# Designing a minibinder against a glutaredoxin-like protein

The target was a glutaredoxin-like protein from a bilaterian animal. Its binding site combined helices, strands and loops, with aromatic and leucine side chains among polar and charged ones.

Target sequence: MSVLLHLSPRLRAIISSPRRVLGIAHASSSTALPVLTLYTKDPCSLCDQAKARLQPFQGQFHLQEVDITAPENAHWFELYRYEIPVFHFQDQFLCQNRIDTDLLKRALAQYAAQPNECQS

Starting 90-residue binder: MKKITITFEGPKELEKDAERAAKLSLSRVKMQAKRPSEEKAEVNIIVEVGGKEIRESFVVNAGKVFDENVLNVATSISLRFGFDKKIEIQ

Nothing here was measured; all structures and outcomes are computed predictions. Each variant was made from the best design so far and compared with it, and every change was in the binder.

## Helix 2 and the target's hydrophobic surface

S76M replaced a helix 2 serine that rested against target Phe93. This variant was predicted to bind more tightly than the start, and it was kept. Met76 reached both Phe93 and Leu103 on the target, while the pose shifted and binder Lys64 lost its salt bridge to target Glu78. A longer, nonpolar side chain probably covered this greasy surface well enough to outweigh that loss.

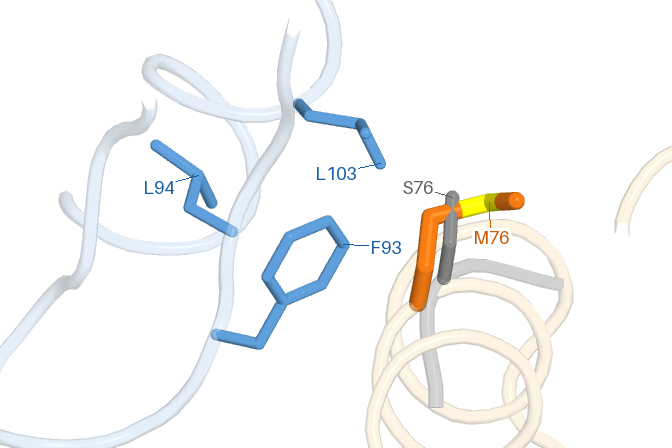
S76M beside target Phe93, Leu94 and Leu103, with the old side chain gray, the new one orange and target residues blue. These views use one predicted model apiece and draw its polar contacts as dashes; a bond that most other predictions lack is treated as absent in the text.

L79A shortened binder Leu79, which lay against target Leu103, Arg106 and Ala107. With it in place, the binder was expected to bind far worse. Ala79 kept Leu103 and made a backbone hydrogen bond to Arg106, but the binder moved. Although its Lys64 salt bridge returned, its Met76 left target Phe93 and its Glu68 lost a hydrogen bond to target His75. Leucine's bulk likely helped seat the whole helix.

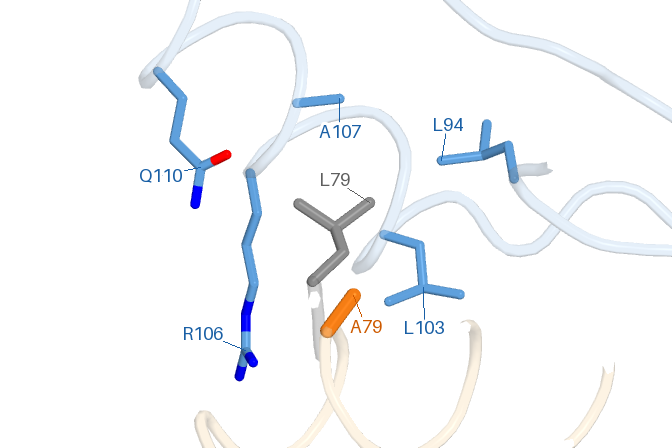
L79A among target Leu94, Leu103, Arg106 and Ala107.

L79K changed the same leucine, alongside Q32M at a helix 1 glutamine that grazed target Glu83 and Gln96. As a result, much of the predicted affinity was lost. The binder could not be placed reliably, leaving no new contacts to interpret. Putting a charge on a hydrophobic patch was a plausible cause, though neither change was tested alone.

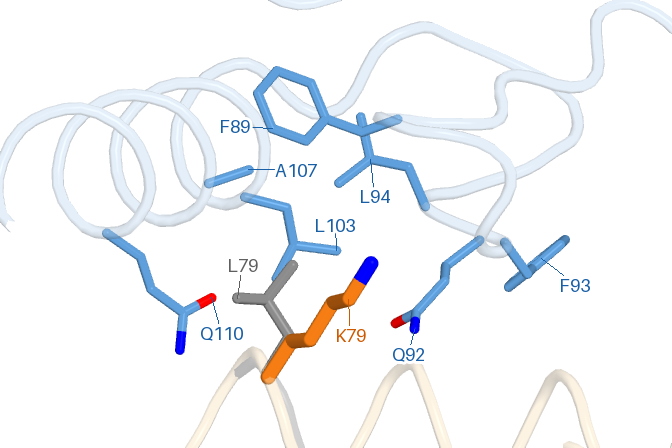
L79K overlaid on the earlier design's pose, near target Phe93, Leu94, Leu103 and Ala107.

## Helix 1 and the rim of the site

R28K and R35M replaced an arginine that brushed target Gln96 and a loop arginine that leaned on target Tyr82. The complex was predicted to form less readily. Neither new side chain held a lasting contact, and the pose shifted, restoring the binder's Lys64 salt bridge. Losing the contact with the tyrosine may have contributed.

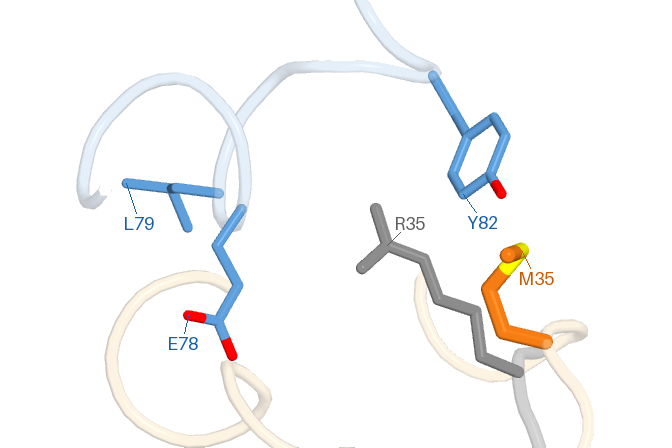
R35M near target Glu78, Leu79 and Tyr82.

L26E altered a helix 1 residue with no regular target partner, and T75N a helix 2 threonine that skimmed target Gln92 and Phe93. Together they appeared detrimental to modelled binding. Glu26 stayed out of contact and Asn75 remained marginal, while binder Met76 lost target Leu103. Either change might have subtly disturbed how the helices sat.

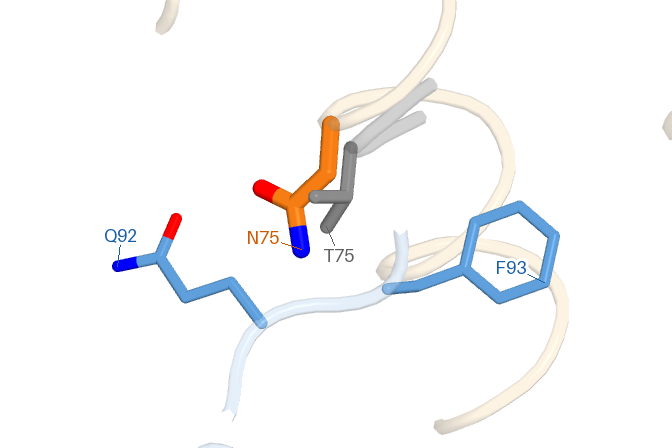
T75N beside target Gln92 and Phe93.

## The middle of helix 2 and the supporting sheet

N72L replaced an asparagine that hydrogen-bonded to target Tyr80 and sat against Phe93. The computed verdict was a large loss, and no trustworthy bound arrangement emerged. Leucine cannot make that side-chain hydrogen bond, and its shape may also have fitted poorly between the aromatic rings.

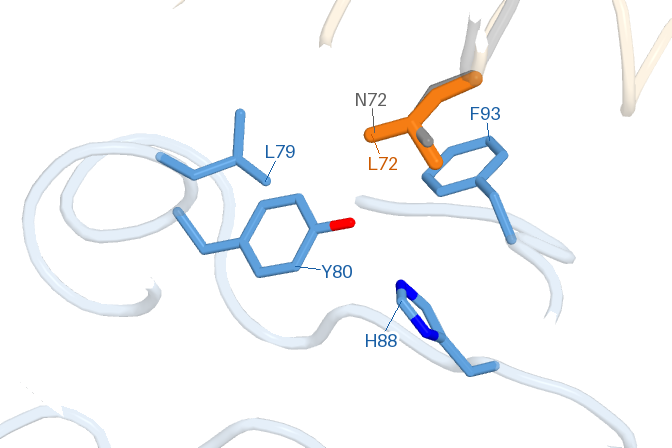
L72 of the N72L variant overlaid on the earlier design's pose, near target Leu79, Tyr80, His88 and Phe93.

I87T changed a strand 4 isoleucine that had no stable contact with the target. This variant was predicted to bind far less tightly. Thr87 made no such contact either, so the interface did not explain the drop. A smaller, polar residue may have weakened the binder's own fold.

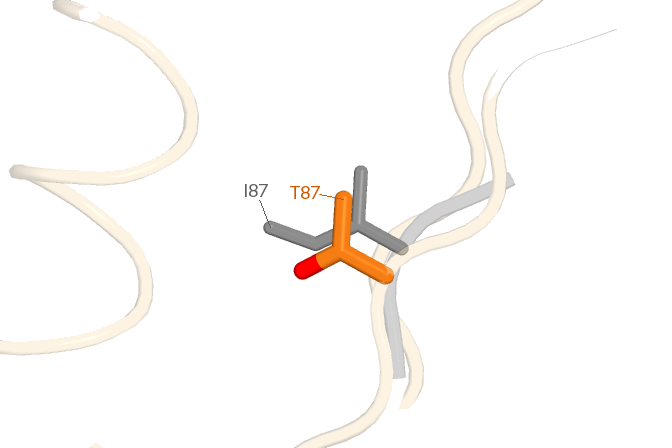
I87T, with no target residue near enough to draw.

T75Q lengthened the threonine that only skimmed target Gln92 and Phe93. With it in place, the binder was expected to bind better, and the change joined S76M. Gln75 settled against both residues and hydrogen-bonded to Gln92, and binder Lys64 regained its salt bridge to target Glu78. Glutamine's reach probably turned a glancing contact into a useful one.

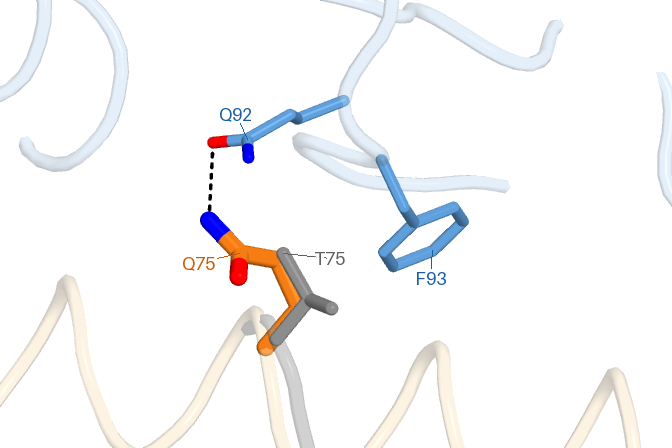
T75Q beside target Gln92 and Phe93.

## Peripheral positions and the Leu103 patch

R28Q changed an arginine by then without a steady partner, while K64Y replaced the loop lysine salt-bridged to target Glu78. Predicted affinity fell as a result. Gln28 only brushed target Gln96, and Tyr64 found no lasting contact. The missing charge pair was a reasonable suspect, though its effect was not isolated.

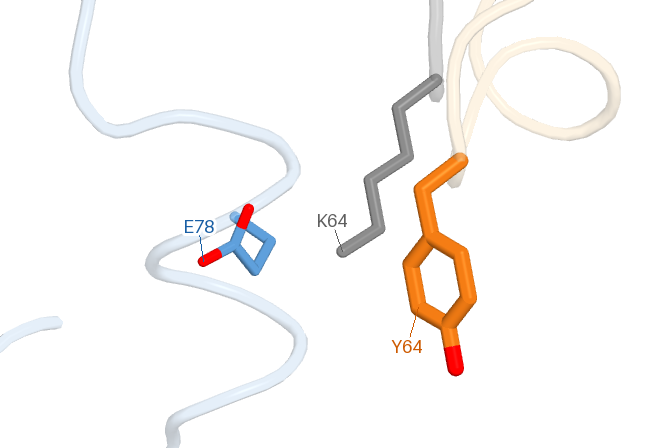
K64Y near target Glu78.

K40R swapped a strand 2 lysine that did not engage the target. The modelled complex formed about as readily, and the change was not kept. Arg40 also stayed uninvolved, as might be expected of a conservative swap away from the site.

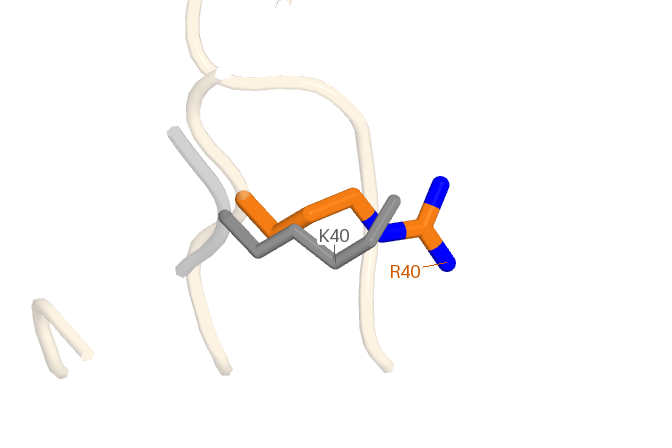
K40R, with no target residue within drawing range.

L79I reshaped the binder leucine that met target Leu103, Arg106 and Ala107. It appeared detrimental to predicted binding. In a shifted pose, Ile79 contacted target Leu94 and Leu103 instead. Isoleucine is similarly hydrophobic but branches nearer the backbone, which suggested that shape mattered here as well as greasiness.

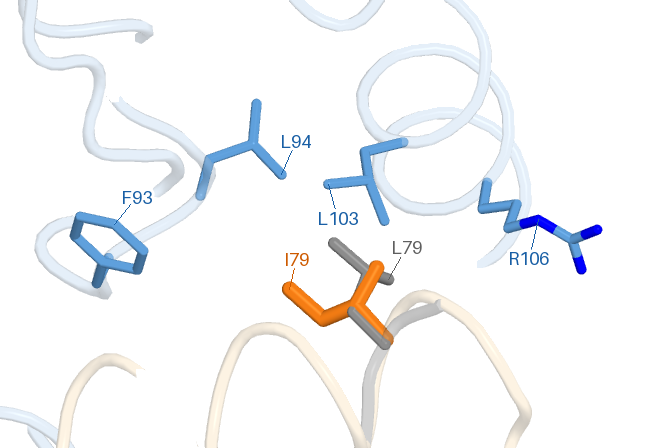
L79I with the old binder overlaid on the new pose, near target Phe93, Leu94, Leu103 and Arg106.

R28Y and K64N replaced the unengaged arginine and the lysine paired with target Glu78. The computed verdict was a loss. Tyr28 grazed target Gln96, and Asn64 hydrogen-bonded to Glu78. A neutral partner may have served that carboxylate less well, but both variants at binder position 64 also changed position 28.

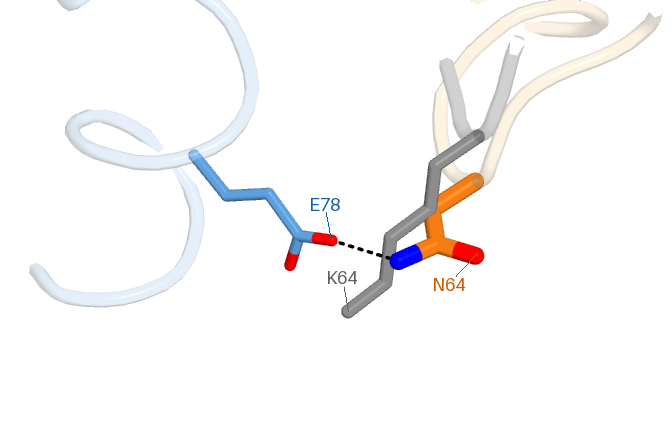
K64N near target Glu78.

## Polar contacts along helix 2

E9I changed a strand 1 glutamate with no consistent target contact, and N69K a helix 2 asparagine that lightly touched target Leu79. This variant was predicted to bind more tightly, and both changes were carried forward. Ile9 remained off the interface, while Lys69 lay against the target leucine, probably through its hydrocarbon stem. Isoleucine also suits strands, so either change could have helped.

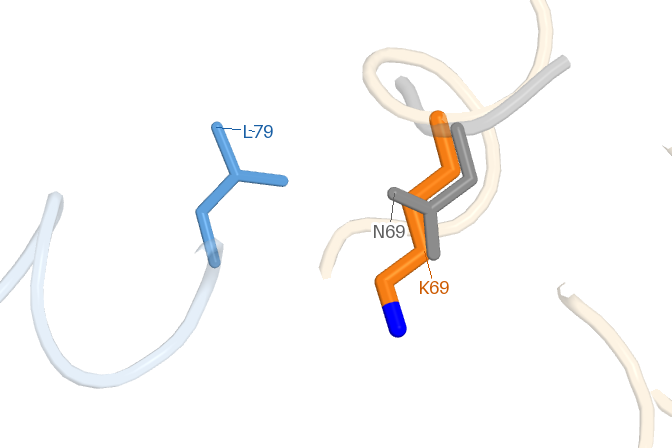
N69K beside target Leu79.

E68R replaced a glutamate that hydrogen-bonded to target His75 and touched target Leu79, while Q75Y replaced the glutamine lying on target Gln92 and Phe93. With both in place, the binder was expected to bind worse. Arg68 kept the leucine contact without the hydrogen bond, and Tyr75 kept only Gln92. Either lost interaction could have been responsible.

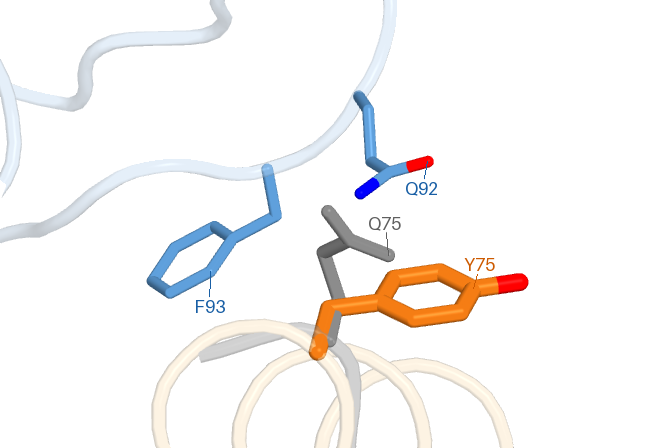
Q75Y beside target Gln92 and Phe93.

R80E reversed the charge of an arginine that formed a salt bridge with target Asp100, lay along Leu103 and made a backbone hydrogen bond to Arg106. Predicted affinity was lost as a result. The pose shifted, and Glu80 merely grazed Leu103 and Arg106. Attraction to the aspartate had probably become repulsion.

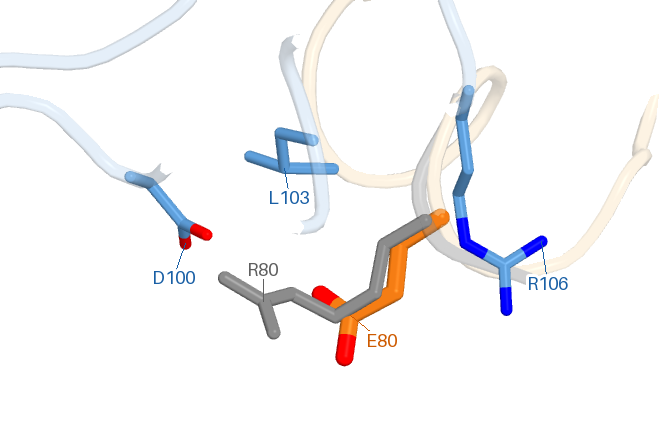
R80E near target Asp100, Leu103 and Arg106.

N72Q added a methylene to the asparagine contacting target Tyr80 and Phe93. The complex was predicted to form far less readily. Gln72 kept both interactions, and binder Lys69 gained a hydrogen bond to the backbone of target Leu79. However, binder Glu68 lost its bond to target His75, and binder Met76 left Phe93. The extra length may have strained the fit of its neighbours.

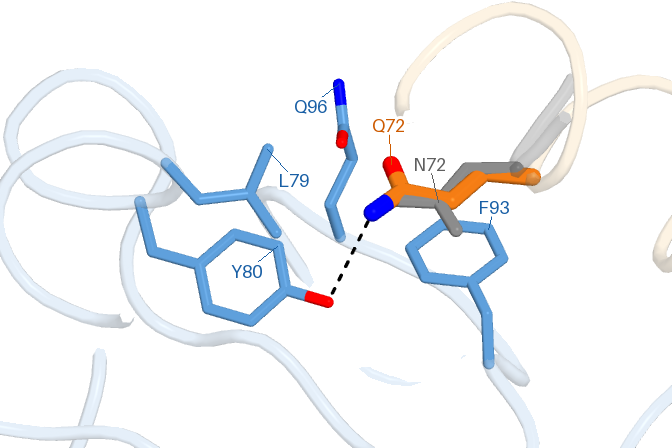
N72Q among target Leu79, Tyr80, Phe93 and Gln96.

## The interface as a whole

The best design overall carried E9I, N69K, T75Q and S76M. It was predicted to bind far better than the start, with a confidently modelled interface.

Final sequence: MKKITITFIGPKELEKDAERAAKLSLSRVKMQAKRPSEEKAEVNIIVEVGGKEIRESFVVNAGKVFDEKVLNVAQMISLRFGFDKKIEIQ

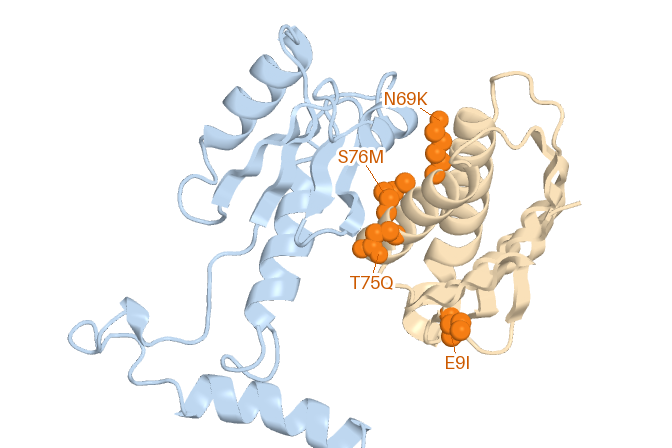
The final complex, with the target pale blue, the binder pale orange and side chains that differ from the start as orange spheres.

The predictions favored an interface carried by binder helix 2. Its hydrophobic contacts worked best with methionine at 76 on target Phe93, and leucine at 79 against target Leu103, Arg106 and Ala107. Around them, the preferred residues were asparagine at 72 bonding to target Tyr80, glutamine at 75 reaching target Gln92 and Phe93, and arginine at 80 pairing with target Asp100. Paired changes gave weaker support for binder Arg35 on target Tyr82, binder Lys64 by target Glu78, binder Glu68 at target His75, and binder Lys69 on target Leu79.

The predictions argued against shrinking or rebranching binder Leu79, making Asn72 longer or nonpolar, and placing an acid at 80. They also favored keeping binder Ile87, even though it lay away from the target.